A nanobody against a DUF4304 protein

The target is a DUF4304 domain-containing protein from the Parcubacteria group. Its binding site spans helices, strands and loops, and mixes nonpolar side chains with charged ones.

Target sequence: MTFRINNLNYNLTELVRRLGYRPIGYTPQNELNCVRPLGGDYPRFHIYLKEDPRIITFNIHLDQKKPSYEGTAAHAGDYESDAVKQEVEWLKKVIYESA

Starting nanobody (VHH): ELQLVESGGGLVQAGGSLTVSCAASGDISGIGRMGWSRQAPGKERELVAEISDDGGTIYADTVKGRFTISRDNAKNTLYLQMNSLKPEDTAMYYCAALQLPRGRPATWHWGQGTQVTVSG

Predicted structure:
């Protein structure tokens, strides 16, 4: 699932840490890769942030299990689950309230 | 400092029911999420259920339809109602809370756990 916010000159790593997410690196496409574990290593929310001058785009999914291939950024998320929809609405609310 | 104290664990027969509780005290401001995780002997800690401050819930597939997470905001207490218990539900159950201070990184807090043992 994807959503966008206005880019108010955020520091992306500070932003995600205020949302309870931990940065784990950048993709080859220069997107910030972040995770929020739900009690253990899995399941976890997995987000990618793409920063443009006026917009930050979030792409969110839920990883139910560890990727099966070493060295690959593959994940078996549930993009359309109620959990992902609830996470998106919560993130928007927290971002708005901390502005 | 936010403190989390679990209670209500114990021994229960398979097919039985049990409620565990988590009382939040101290600095309870800005709690955005609370949840339960569990760790069985020889296994990694895993999600059981999570509830956000807007009422949204997430359940692990292994407990859907049997467990219900709820939160009493007036008492700052988190509950997990566990029905149709199985021996596989035997674990230490941990309470967690995500605290969201204004303008600072979010902080996860954990309780020390309460043991649930399902026999039979």
């Amino acid at each position: 699932m994807t959503f966008r916010i206005n880019n108010l000159n955020y520091n992306l790593t500070e932003l995600v840490r205020r949302l309870g997410y931990r940065p784990i690196g950048y993709t080859p496409q220069n997107e910030l890769n972040c995770v929020r574990p739900l009690g253990g290593d899995y399941p976890r929310f997995h987000i990618y942030l793409k920063e443009d001058p006026r917009i930050i785009t979030f792409n969110i999914h839920l990883d139910q299990k560890k990727p099966s291939y070493e060295g690959t950024a593959a994940h078996a998320g549930d993009y359309e689950s109620d959990a992902v929809k609830q996470e998106v609405e919560w993130l928007k609310k927290v971002i708005y309230e901390s502005a | 400092e936010l403190q989390l104290v679990e209670s209500g664990g114990g021994l229960v027969q398979a097919g039985g029911s049990l409620t565990v509780s988590c009382a939040a005290s101290g600095d309870i401001s800005g709690i955005g999420r609370m949840g339960w995780s569990r760790q069985a002997p020889g296994k990694e800690r895993e999600l059981v259920a999570e509830i956000s401050d807007d009422g949204g819930t997430i359940y692990a597939d292994t407990v859907k339809g049997r467990f219900t997470i709820s939160r009493d905001n007036a008492k700052n207490t988190l509950y997990l109602q566990m029905n149709s218990l199985k021996p596989e539900d035997t674990a230490m159950y941990y309470c967690a809370a995500l605290q969201l201070p204004r303008g600072r990184p979010a902080t996860w807090h954990w309780g020390q756990g309460t043991q649930v043992t399902v026999s039979g």

Numbering runs sequentially along each chain and follows no antibody scheme. On the target, a helical stretch presents Q86, E87, W90, K93 and V94, strands contribute R36 and F45, and R17, R18 and G20 lie where another helix meets a loop. All structures and binding effects described here come from computation rather than experiment. Each mutant is compared with the template, the best design up to that point, which is at first the starting nanobody.

L100E, in CDR3, is predicted to be strongly deleterious. The leucine rests against target W90 and V94, and the mutant has no reliably modelled pose. A carboxylate is probably costly to strip of water against this nonpolar pair.

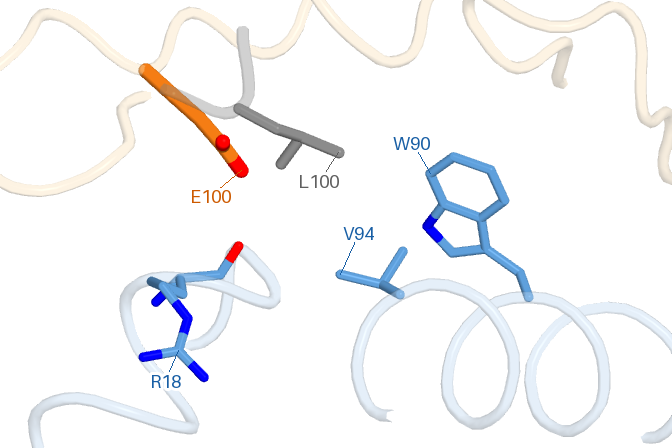
L100E beside target R18, W90 and V94, with the old side chain gray, the new one orange and target residues blue. In every panel, a dashed line is a polar contact in that particular model; the text goes by what most predictions agree on, which may be fewer bonds.

L100D is predicted to be deleterious. Again the complex cannot be modelled with confidence. Aspartate branches much as leucine does, so the loss suggests that target W90 and V94 need hydrocarbon as well as shape.

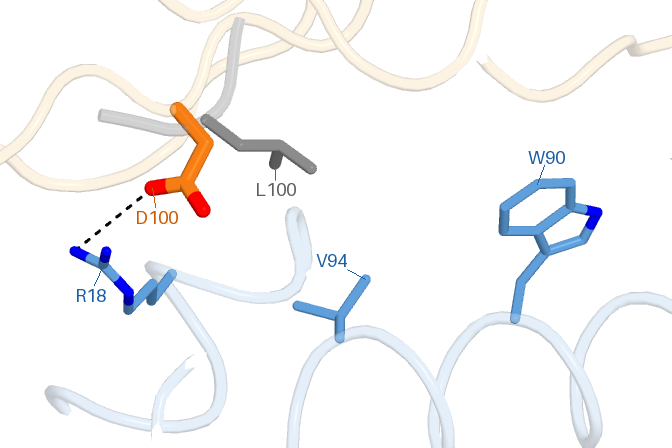
L100D with target R18, W90 and V94.

For D53W, in CDR2, the prediction is deleterious. The aspartate forms a hydrogen bond with target W90 and a salt bridge with target K93. The mutant's pose is uncertain, but a bulky, uncharged indole cannot reproduce that ion pair.

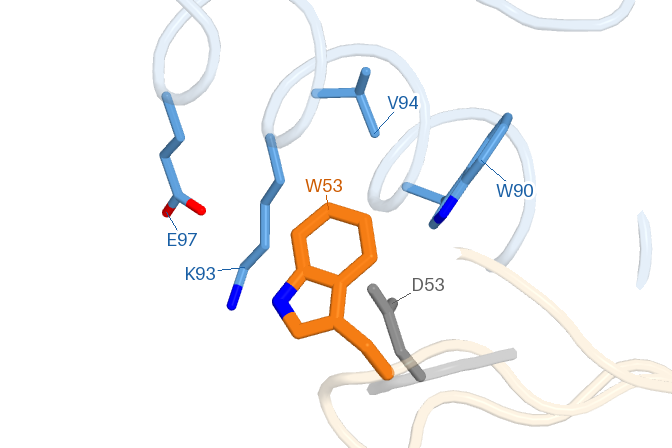
D53W with target W90, K93, V94 and E97.

The CDR1 mutation G32L is predicted to be deleterious. Glycine only grazes target W90, and no dependable pose emerges with leucine. The position may lack room, or may need glycine's backbone freedom.

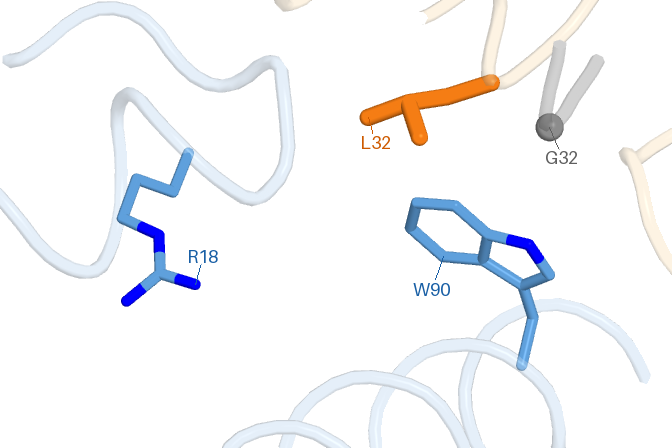
G32L near target R18 and W90.

R33Y, at the next position, is predicted to be strongly deleterious. The arginine lies against target W90 and the like-charged R36 while making a salt bridge to target E87. Tyrosine offers a packing surface without the charge, which may be why the mutant cannot be placed convincingly.

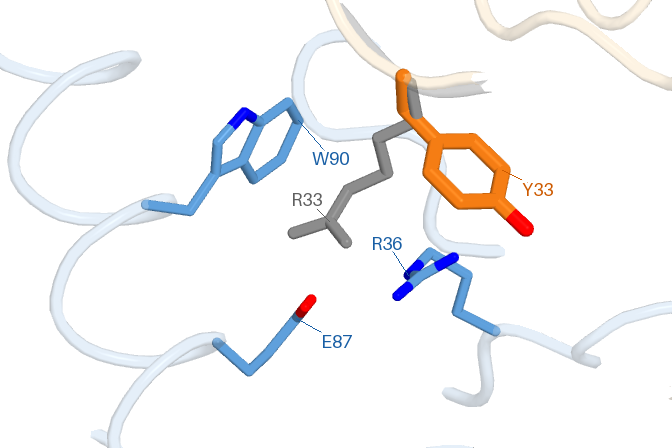
R33Y laid onto the template's pose, with target R36, E87 and W90.

Together, R33N and the CDR2 mutation E50M are predicted to be highly deleterious. They remove the charges behind two salt bridges, R33 to target E87 and E50 to target R36, and leave the pose unresolved. Either loss, or both, could be responsible.

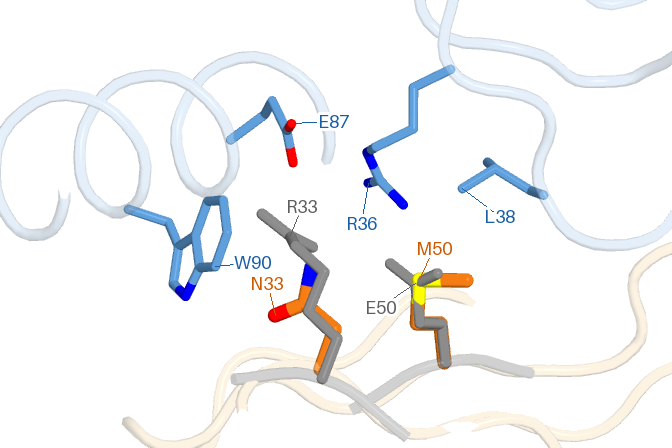
R33N and E50M laid onto the template's pose, with target R36, L38, E87 and W90.

S52W in CDR2, paired with G103D in CDR3, is predicted to be deleterious. In the template, the serine sits against target W90 and the glycine brushes target R18. Larger side chains may crowd these places, but the mutant yields no trustworthy pose, and the two effects cannot be separated.

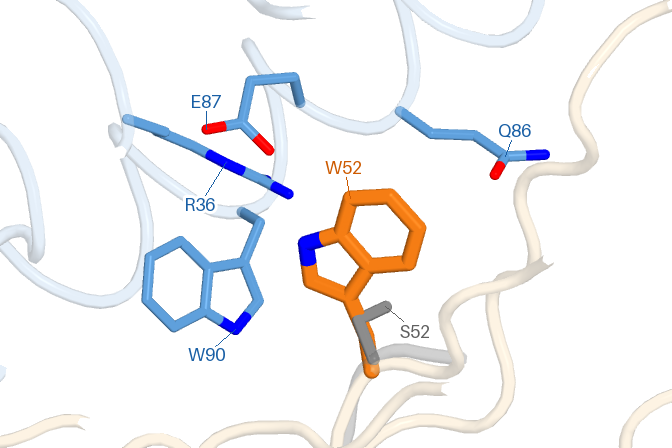
S52W with target R36, Q86, E87 and W90.

R33K is predicted to be beneficial, and this mutant becomes the template. Lysine keeps the salt bridge to target E87 and the packing against target R36 and W90, while nanobody L98 gains contact with W90. Its compact ammonium group may fit beside R36 more easily than a broad guanidinium does.

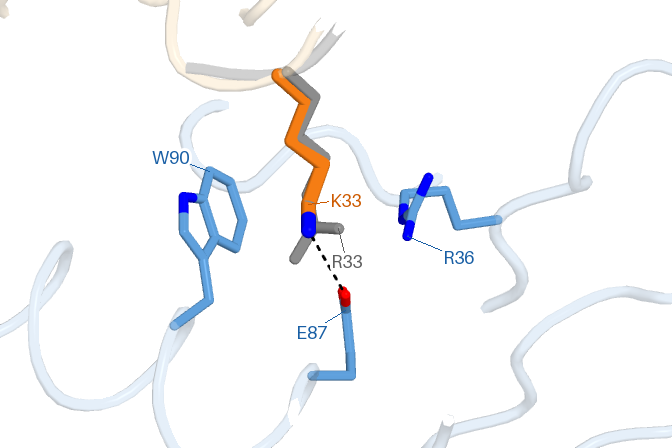
R33K with target R36, E87 and W90.

A deleterious effect is predicted for G32D. In the new template, the glycine backbone forms a hydrogen bond with target W90. Aspartate both bonds to that tryptophan and presses against it, but nanobody S52 loses its packing there and D53 its hydrogen bond. The added side chain seems to engage W90 at its neighbors' expense.

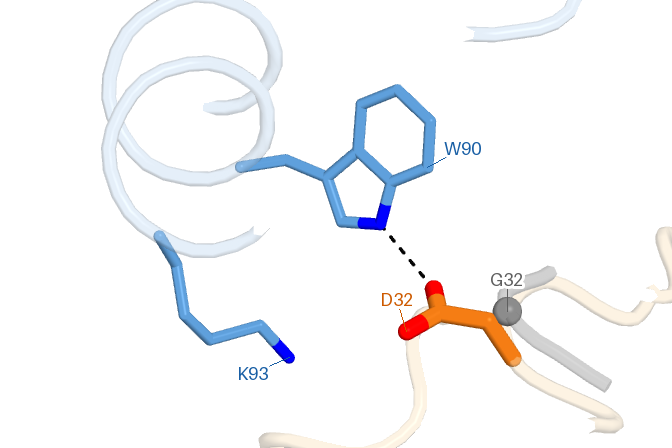
G32D with target W90 and K93.

K33R combined with D54T, in CDR2, is predicted to be strongly deleterious. Arginine keeps its contacts with target E87 and W90 but no longer packs against target R36, while threonine touches target K93 as aspartate did. Nanobody S37 and I58 also lose contact with target G39 and A83, respectively. Both the bulkier cation and the removal of an acid near K93 may contribute.

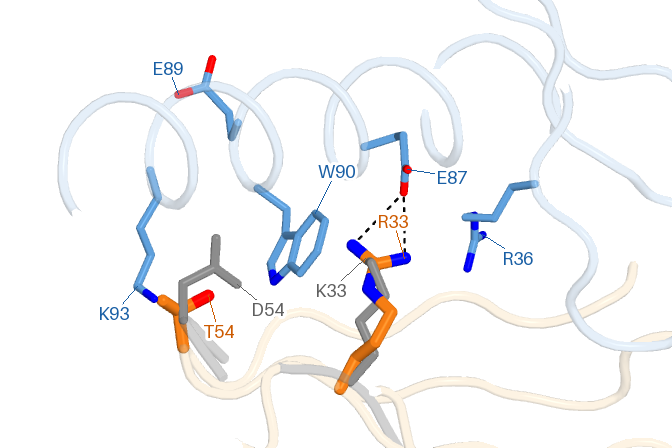
K33R and D54T with target R36, E87, E89, W90 and K93.

The CDR2 pair I58T and Y59M is predicted to be deleterious. Isoleucine spans target F45 and A83, whereas threonine reaches only A83, and nanobody L98 loses contact with target W90. Neither residue at position 59 makes a steady contact in this comparison. Poorer nonpolar packing is a plausible cause, though neither mutation is tested alone.

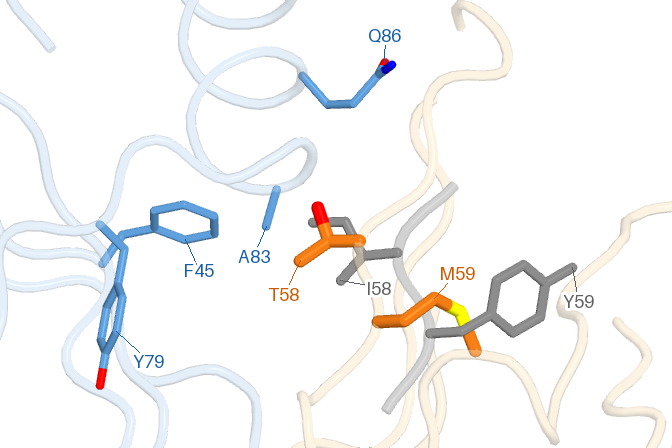
I58T and Y59M with target F45, Y79, A83 and Q86.

In CDR3, R102D with W108Y is predicted to be beneficial, and both mutations join the template. Position 102 has no persistent contact before or after. Tyrosine skims target G20 and R36, as tryptophan did, and now P37 too, while nanobody L98 leaves target W90. These small changes do not explain the gain.

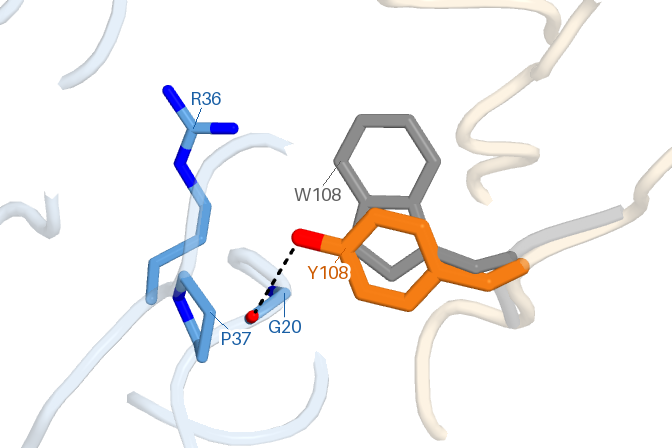
W108Y with target G20, R36 and P37.

S29F, in CDR1, is predicted to be neutral and is not kept. Neither serine nor phenylalanine steadily engages the target, which probably explains why so large a change in size is tolerated.

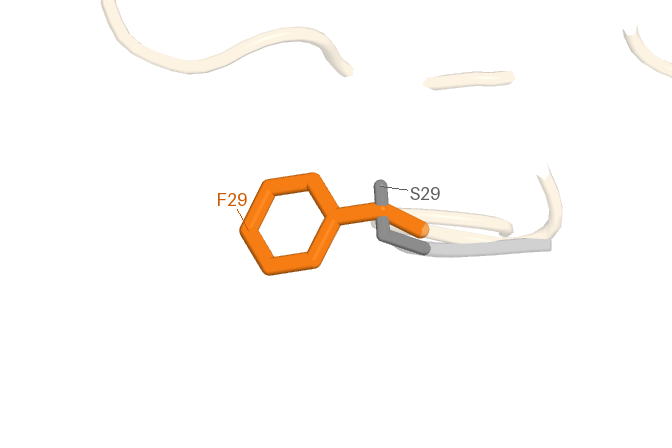
S29F, with no target residue close enough to be drawn.

For K33E with D54Q, the predicted effect is strongly deleterious. An acid replaces the lysine that paired with target E87, and glutamine replaces an aspartate in light contact with target Q86, W90 and K93. No reliable pose results. Repulsion from E87 is a likely factor, although D54Q may share the blame.

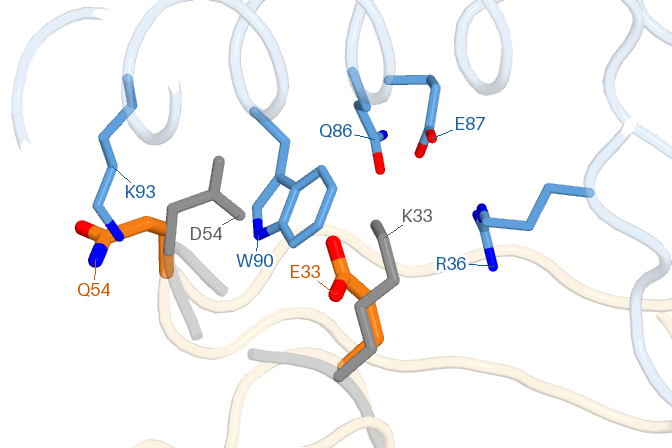
K33E and D54Q laid onto the template's pose, with target R36, Q86, E87, W90 and K93.

G56T, in CDR2, is predicted to be deleterious. Threonine packs against target Q86, which glycine hardly reached. However, nanobody G32 loses its hydrogen bond to target W90, S52 its packing on the same residue, and framework R45 its contact with target G39. The extra bulk may shift the nanobody on the site.

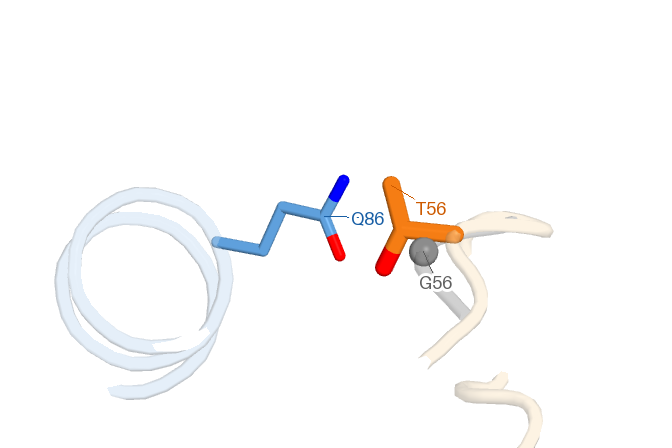
G56T beside target Q86.

On the current template, L100D is predicted to be strongly deleterious. Leucine's packing against target W90 and V94 gives way to glancing contacts with target R18 and W90. Nanobody G32 loses its hydrogen bond to W90, and a new one from Y108 to the backbone of target P37 apparently cannot compensate.

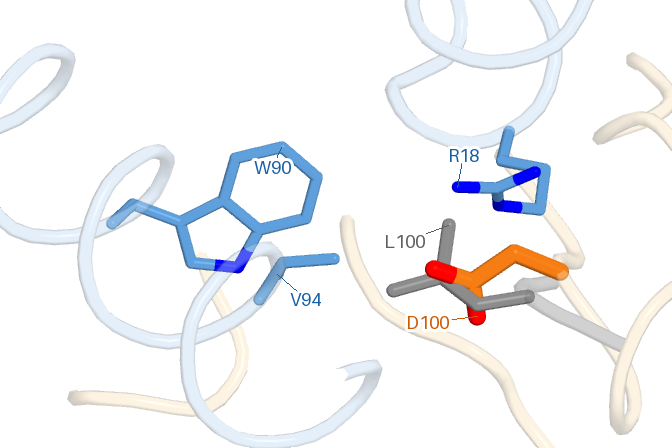
L100D beside target R18, W90 and V94.

P101R, in CDR3, is predicted to be beneficial and is carried into the template. Neither residue holds a steady contact with the target, so the contacts offer no explanation. A change in loop flexibility or overall charge is possible.

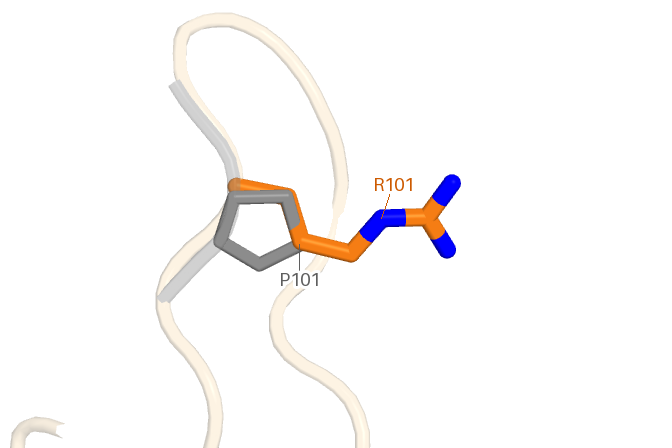
P101R, with no target residue near enough to be shown.

K33R alone is predicted to be strongly deleterious. Arginine makes the same kinds of contact as lysine with target R36, E87 and W90, but nanobody D61 now approaches the like-charged target E80. The preference for lysine is clear here, although the contacts do little to explain its size.

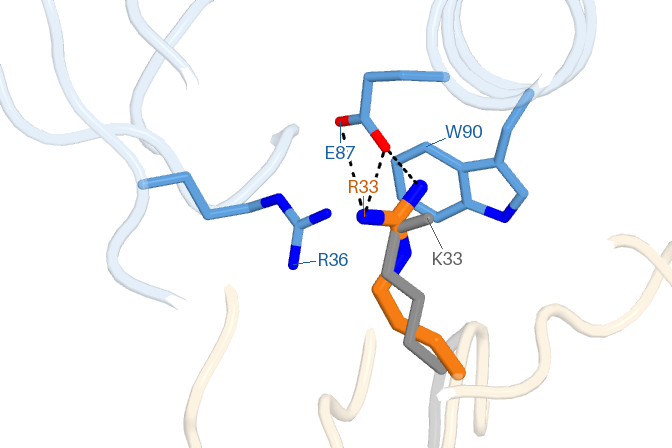
K33R with target R36, E87 and W90.

The best design carries R33K, P101R, R102D and W108Y. It is predicted to be far better than the starting nanobody, and its interface is modelled with confidence.

Final sequence: ELQLVESGGGLVQAGGSLTVSCAASGDISGIGKMGWSRQAPGKERELVAEISDDGGTIYADTVKGRFTISRDNAKNTLYLQMNSLKPEDTAMYYCAALQLRDGRPATYHWGQGTQVTVSG

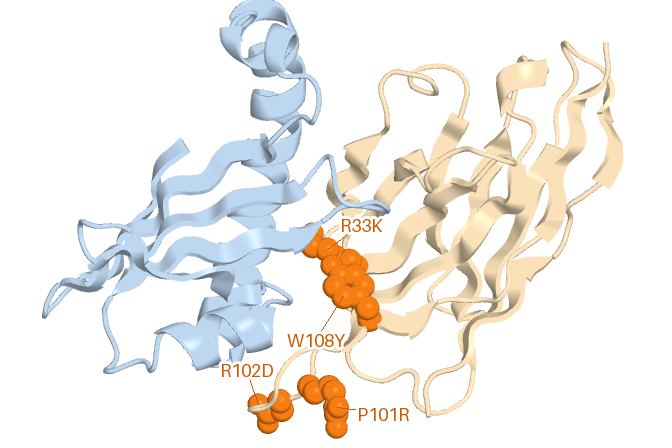
The whole final complex, with the target pale blue, the nanobody pale orange and side chains that differ from the start as orange spheres.

The predictions favor a binder that surrounds target W90 and pairs with the charges near it. Nanobody position 33 is best served by lysine, which bridges to target E87, while the acids E50 and D53 meet target R36 and K93. Nonpolar side chains suit position 100, against target W90 and V94, and probably position 58, against target F45 and A83. In the final model, Y108 adds a hydrogen bond to target R36, and the backbones of T57, Y59 and A106 bond to target Q86, Y79 and R17. R101 and the pairing of D102 with Y108 are favored for reasons that remain unclear.

The predictions disfavor acids at nanobody position 100, arginine or loss of the positive charge at 33, tryptophan at 53, and added bulk at glycines 32 and 56, where a new local contact can come at the cost of existing ones around target W90.